# Substitutions in a minibinder against a Xylariales DUF6924 protein

The target was a DUF6924 domain-containing protein from Xylariales, possibly a single domain of it.

Target sequence: MARNAGSLLDSTSAIKLRTNPLNMADYPVCCIAEMPLTVLNELLDQAHAGSEELVPNSQHELSIVEAAGDGSSRLPDKVTVPPLNDGFRPFIAGSLEGAAQNVGKAMYFAVLDHQSTTDDSAVLVHRRKDSPLATVRVTFKSVQSLLVSLSMATTGFEEISSIASSQGGIYGRTAETPRKGAPAPRMRLGGN

Starting binder sequence: MAFIALKFFAELRDDEKVIKIIEKAIDEIEENGVDDDDQDDILEKVLNENKDYFKDLLKDVLKKNGYSDGDFDVDEVILKVFKRLLRYFAR

All structures and effects described here came from prediction, and no binding was measured.

## 1. L6P and R84Q

The modelled interaction became far weaker with L6P and R84Q, and the starting binder remained the working design. Binder L6 had rested against target S145 and V148, while R84 had paired with target E61 and lain across V148 and M152. The variant could not be placed reliably. Proline may have disturbed helix 1, and neutral glutamine could not preserve the salt bridge.

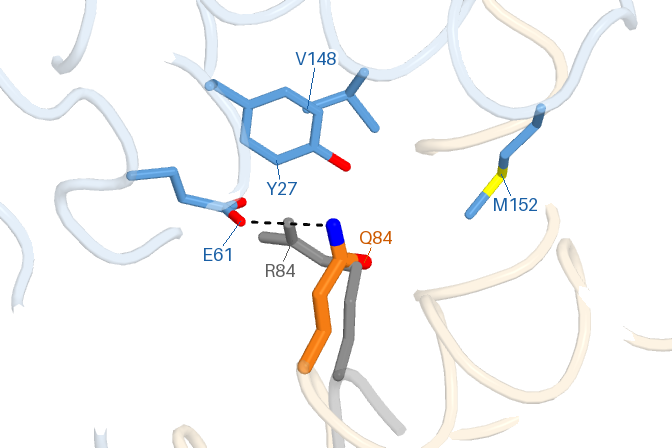
R84Q is shown with target Y27, E61, V148 and M152, the old side chain gray, the new one orange and the target's residues blue. Each close-up shows one of several predicted models, with close polar atoms joined by dashes; the text counts only contacts that most of the models share.

## 2. M1I, A5L and D75W

Together, M1I, A5L and D75W weakened the modelled interaction. Binder M1 had no consistent partner, A5 had sat against target M152 and T154, and D75 against I15. Leucine and tryptophan might have crowded those sites, but the variant's position was too uncertain to tell.

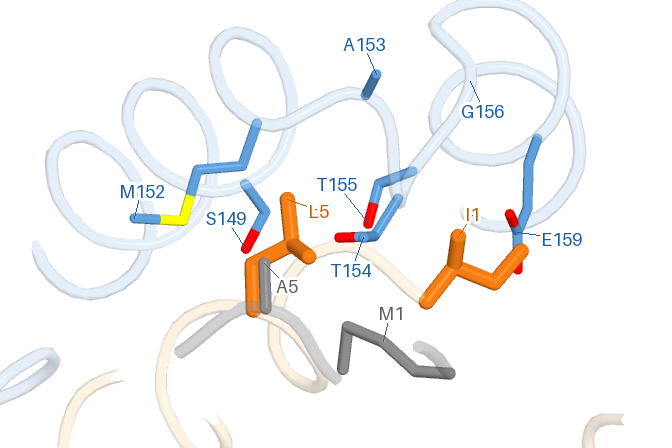
A5L and M1I are overlaid on the earlier pose, near target M152, T154 and T155.

## 3. L6S, K80L and R91Y

Combining L6S, K80L and R91Y made the modelled interaction much weaker. No dependable pose emerged. Serine offered little nonpolar surface for target S145 and V148, and leucine could not replace the hydrogen bond from binder K80 to the target S151 backbone. Either loss could have mattered, as could changing R91, which had touched target Q59.

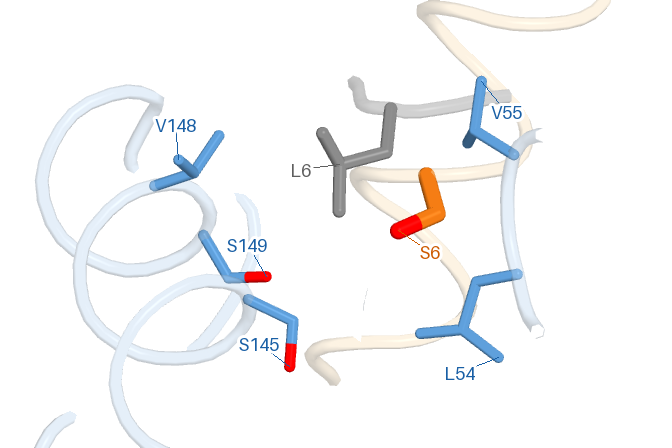
L6S is shown among target L54, V55, S145, V148 and S149.

## 4. A5I, R13M and K83R

A large drop in modelled strength followed A5I, R13M and K83R, with no trustworthy placement. Isoleucine put a branched side chain where binder A5 had met target M152 and T154, and methionine lacked the donor group that R13 had offered the target P56 backbone. K83R kept the charge but enlarged a residue lying against target L17, P21 and M24.

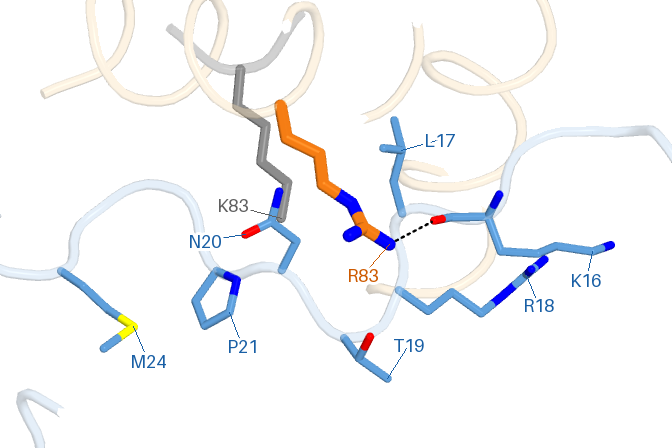
K83R is shown beside target L17, P21 and M24.

## 5. I4K, E44D and K80A

With I4K, E44D and K80A, the modelled interaction again weakened sharply. The variant found no convincing pose. Lysine brought charge to a nonpolar contact with target T154, aspartate shortened the reach toward the target L17 backbone, and alanine removed the side chain that had bonded to target S151. Their contributions could not be separated.

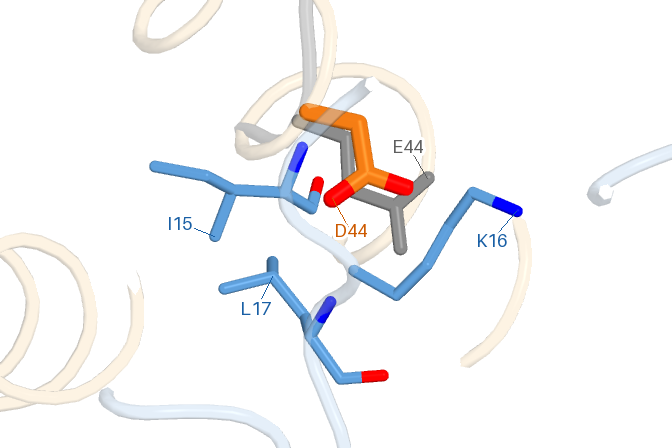
E44D is overlaid on the earlier pose, next to target I15, K16 and L17.

## 6. E44K, F72Y and R87K

E44K, F72Y and R87K left the modelled interaction about as strong as before, and were not kept. In a shifted pose, binder K44 lost hold of target K16 and L17, Y72 only grazed A153 where phenylalanine had met T154, and K87 traded the D26 salt bridge for contact with M24. Binder E30 reached target L17 as L43 and L47 let go. The original contacts at these positions therefore seemed replaceable.

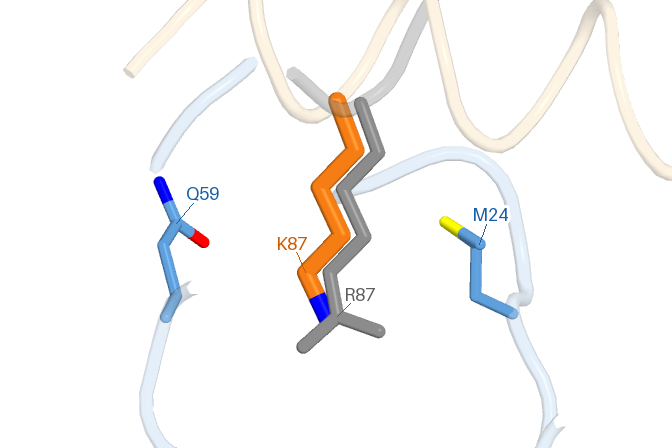
R87K is shown near target M24 and Q59, with the old binder overlaid on the new pose.

## 7. M1S, D36E and N48D

Modelled strength hardly changed with M1S, D36E and N48D, so the working design stood. None of the new residues held a lasting contact. Binder N48 had touched target A14 and I15 and bonded to the I15 backbone, and the shifted pose also drew L43 away from target L17 and P21. This target loop apparently contributed little.

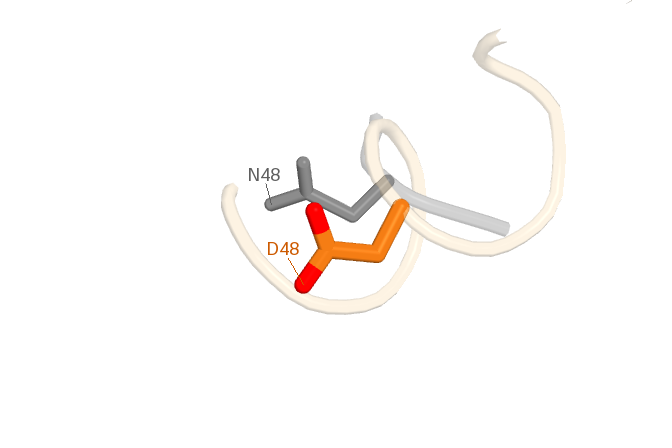
N48D is shown with the old binder overlaid on the new pose and no target residue close enough to draw.

## 8. L43I and L79I

The pair L43I and L79I made no real difference to the modelled interaction and was set aside. Binder L43 had contacted target L17 and P21, and L79 had contacted I15 and L17. Neither isoleucine stayed engaged as the pose moved, while binder L6 gained target M152. Again, contacts with that loop looked dispensable.

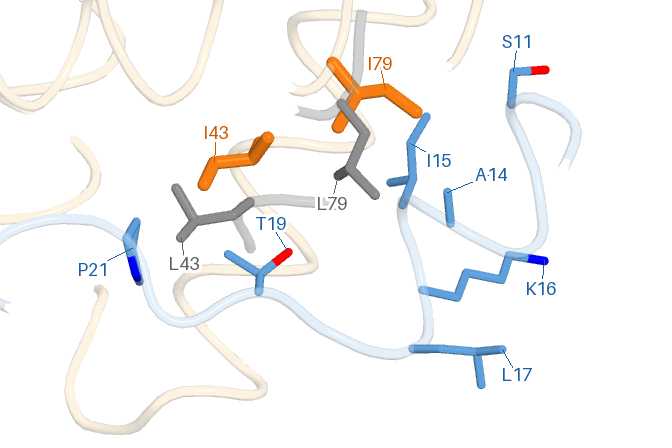
L79I and L43I are shown along target I15, L17 and P21.

## 9. A2S, L86D and A90F

The variant carrying A2S, L86D and A90F had a weaker modelled interaction. Binder S2 preserved the backbone hydrogen bond to target T155, but D86 lost leucine's contact with P21, and F90 found no regular partner. The pose also shifted. Replacing a nonpolar helix residue with a charged one was a plausible cost, though it was not tested alone.

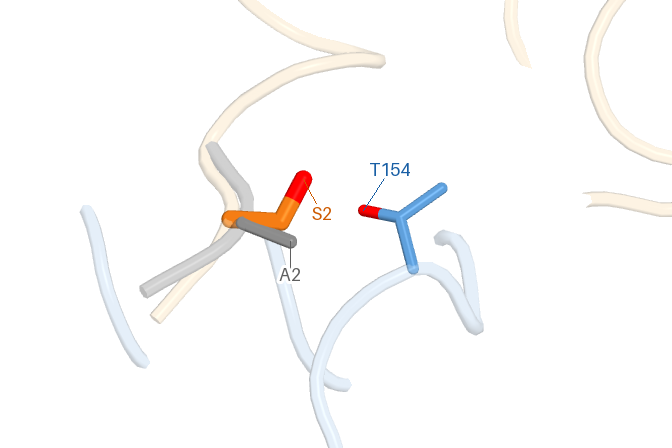
A2S is shown near target T154, with the old binder overlaid on the new pose.

## 10. R13S and V81I

R13S with V81I also weakened the modelled interaction. The resulting placement was unreliable. Serine was probably too short to reach the target P56 backbone as binder R13 had, and isoleucine added bulk where V81 had met target M152.

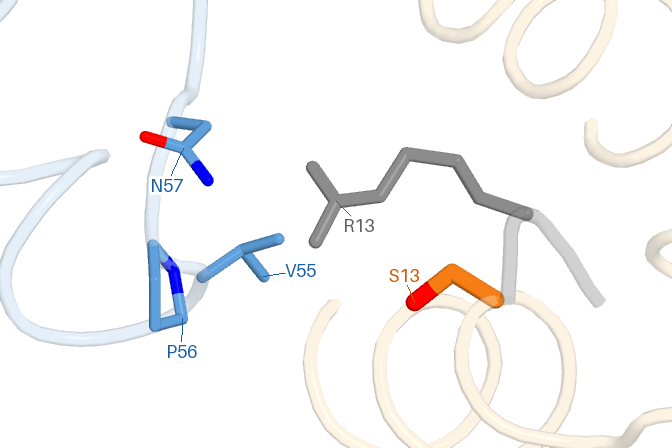
R13S is shown beside target V55, P56 and N57.

## 11. A2S and R84K

The modelled interaction grew stronger with A2S and R84K, and this variant became the working design. Binder S2 kept the backbone bond to target T155. K84 retained the E61 salt bridge and the contacts with V148 and M152, its charged tip and aliphatic stem suiting that mixed surface. The visible gain lay at binder M1, which settled against target T155, E159 and I160, although neither substitution could be credited alone.

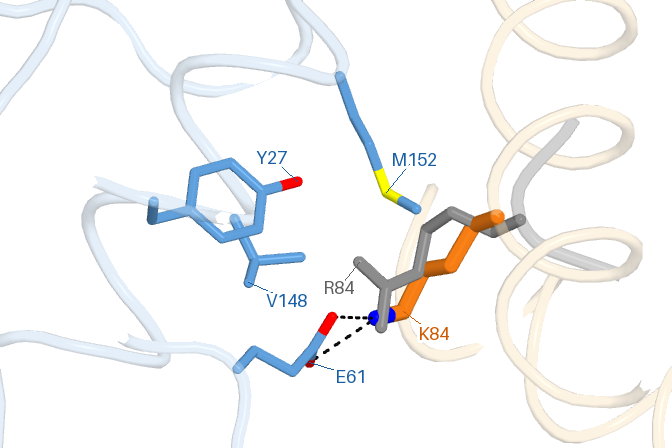
R84K is shown with target Y27, E61, V148 and M152.

## 12. M1S, S2P and K80N

M1S, S2P and K80N strengthened the modelled interaction, and all were carried forward. Binder S1 gave up methionine's contacts, but P2 lay against target T155 and I160, with its backbone now bonded to S149 instead of T155. The ring may have stiffened the terminus while supplying nonpolar surface.

Binder N80 bonded to the target M152 backbone, where lysine had reached S151. Leucine and alanine, tried here earlier, could make neither side-chain bond. Binder Y88 also gained a hydrogen bond to the target N57 backbone.

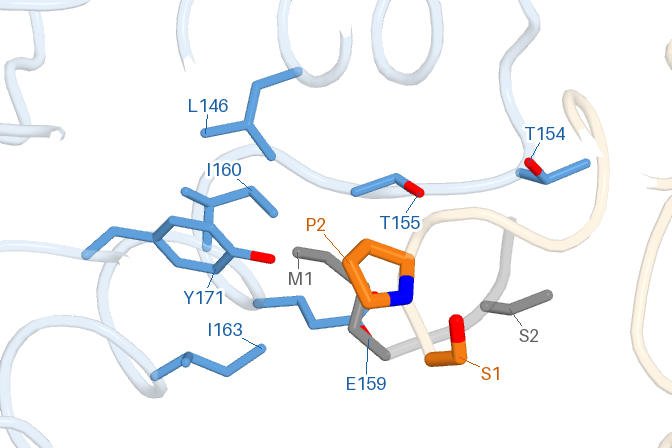
S2P and M1S are shown near target T155, E159, I160, I163 and Y171.

## 13. F3L, F9Y and V77I

With F3L, F9Y and V77I, the modelled interaction became stronger, giving a new working design. Binder L3 kept target L54, S145 and L146 but lost S149. Y9 stayed on target V55, and I77 met A153 where valine had met T154.

As the pose shifted, binder I4 and A5 left target T154, the S1 backbone bonded to E159, and P2 exchanged T155 for L146 and E159. The smaller residue at position 3 may have let the terminus seat more closely, but the three changes were never separated.

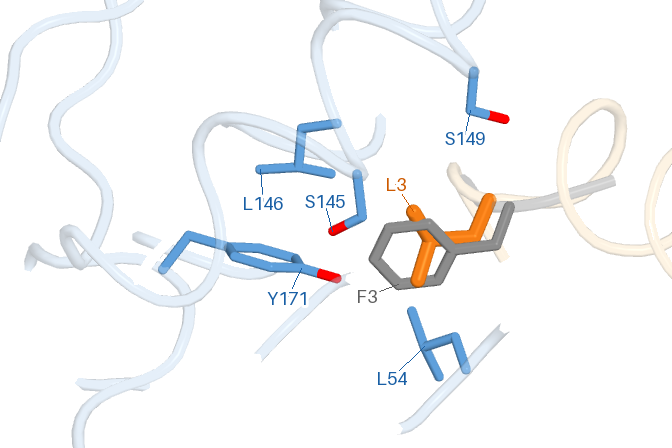
F3L is shown among target L54, S145, L146, S149 and Y171.

## 14. L3E, Y9M and E44V

Introducing L3E, Y9M and E44V gave a weaker modelled interaction. The binder adopted a different pose, in which E3 only brushed target L54 and V55, M9 met M152 instead of V55, and V44 lost the contact with target L9. A carboxylate was probably ill suited to the leucine-lined site that had accepted both phenylalanine and leucine.

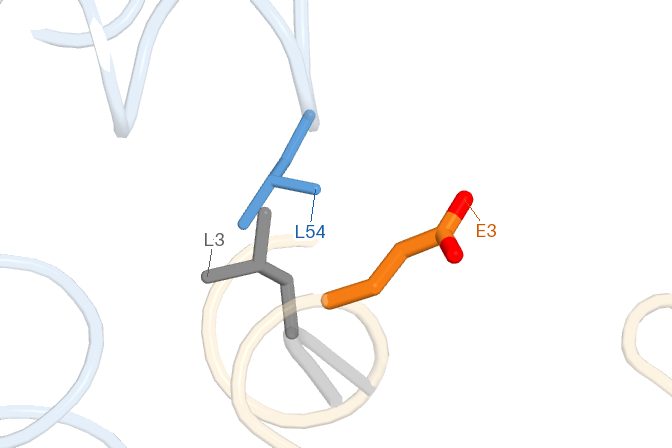
L3E is shown near target L54, with the old binder overlaid on the new pose.

## 15. I29L, L43F and K84R

Little changed in modelled strength after I29L, L43F and K84R, which were not adopted. Binder position 29 stayed out of contact, and F43 merely skimmed target L17. R84 made the same contacts as lysine with target E61, V148 and M152, suggesting that either positive residue could serve. A shift in pose cost binder A5 its hold on target S149 and A153, perhaps offset by E76 bonding to T154 and L6 reaching M152.

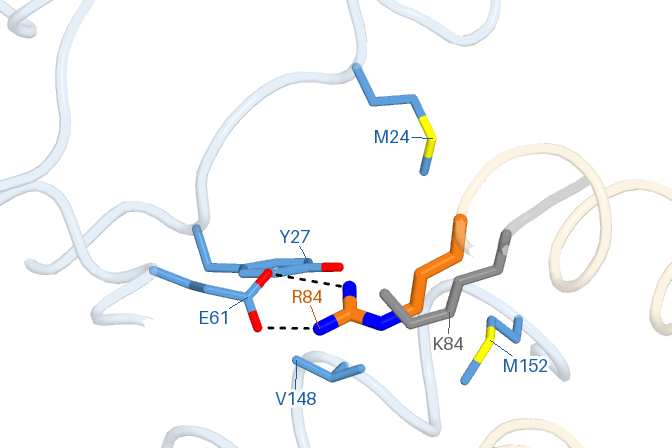
K84R is shown with target E61, V148 and M152.

## 16. L6M, R87H and Y88P

The modelled interaction was far weaker with L6M, R87H and Y88P. No credible pose remained. Binder L6 had nestled among target L54, V55, S145 and S149, and methionine may have fitted less well. Histidine was unlikely to sustain R87's salt bridge to target D26, though that bridge had been expendable in variant 6. Y88 had scarcely met the target, but proline could have disrupted helix 4.

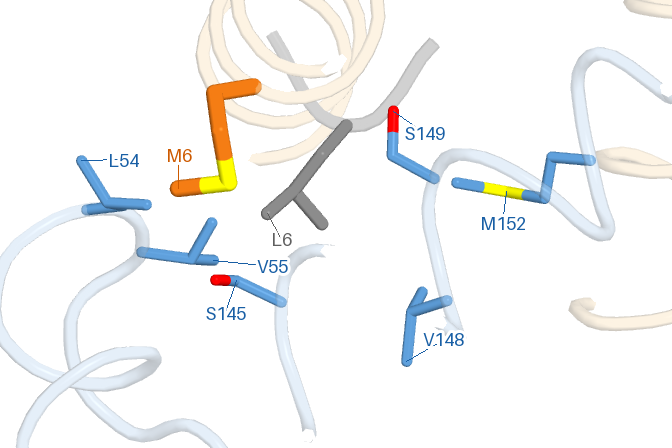
L6M is overlaid on the earlier pose, among target L54, V55, S145 and S149.

## 17. P2V and A90S

P2V and A90S greatly weakened the modelled interaction. Binder P2 had fitted against target L146, E159, I160, I163 and Y171, whereas V2 made only glancing contacts. In the shifted pose, S1 lost its bond to target E159 and L3 left S145 and L146, despite gains elsewhere. Position 90 was peripheral before and after, so losing proline was the likelier cause.

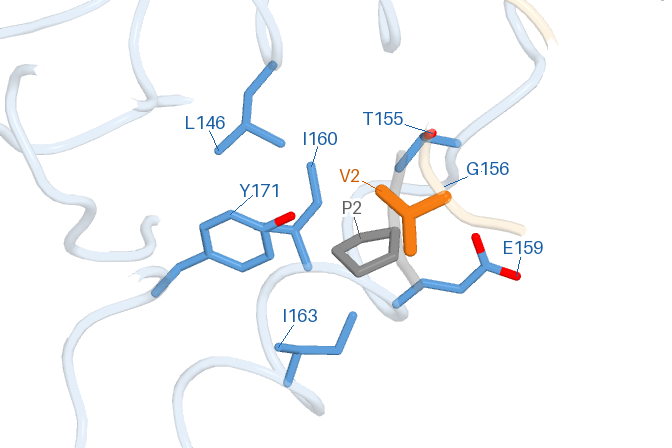
P2V is shown among target L146, E159, I160, I163 and Y171.

## 18. A5P and A10R

With A5P and A10R, the modelled interaction was essentially unchanged, and the working design was retained. Binder P5 kept target M152 but lost A153 and S149, including the backbone bond, as would be expected without an amide hydrogen. R10 extended alanine's contact with target V55 to L54 and P56, and bonded to the L54 backbone. The pose moved, and gains and losses apparently balanced.

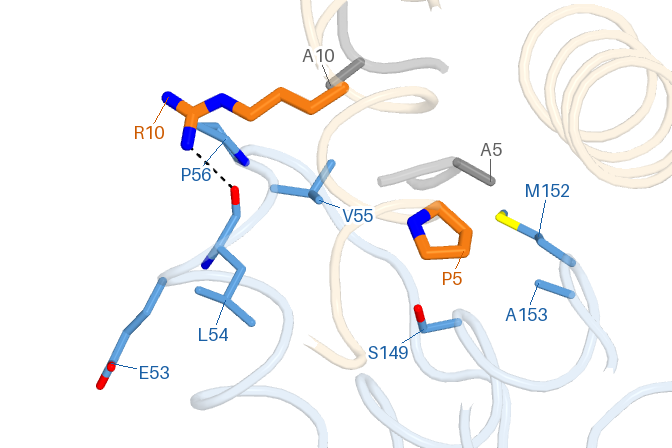
A5P and A10R are shown with target L54, V55, P56, S149, M152 and A153.

## The final design

Variant 13 was the best overall, with a confidently predicted interface and a far stronger modelled interaction than the starting binder. It carried M1S, A2P, F3L, F9Y, V77I, K80N and R84K.

Final binder sequence: SPLIALKFYAELRDDEKVIKIIEKAIDEIEENGVDDDDQDDILEKVLNENKDYFKDLLKDVLKKNGYSDGDFDVDEIILNVFKKLLRYFAR

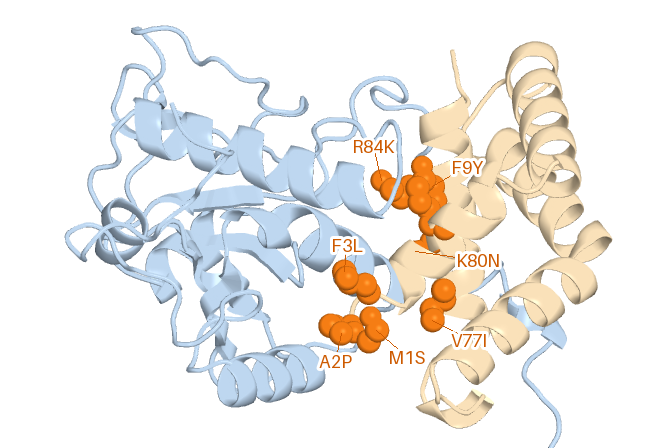
The final complex is shown with the target pale blue, the binder pale orange and the side chains that differ from the start as orange spheres.

## What this target wants

The predictions favored a binder whose N-terminus and first helix fitted closely against target L54, V55, S145, L146 and S149. That meant proline at binder position 2, reaching toward target I160, I163 and Y171, a nonpolar residue at 3, a compact one at 5 and leucine at 6. Every variant that replaced L6, or R13 with its bond to the target P56 backbone, fared worse, though always alongside other substitutions.

On binder helix 4, they favored nonpolar residues at 77 and 81 against target A153 and M152, a hydrogen-bond donor at 80, and lysine or arginine at 84 to pair with E61. Contacts with the target loop around I15 and L17 appeared less important.

The changes to avoid, judging from combined substitutions, were valine at binder position 2, negative charge at 3, bulky branched residues at 5, loss of the donor at 13 or 80, loss of charge at 84, and proline at 6 or 88.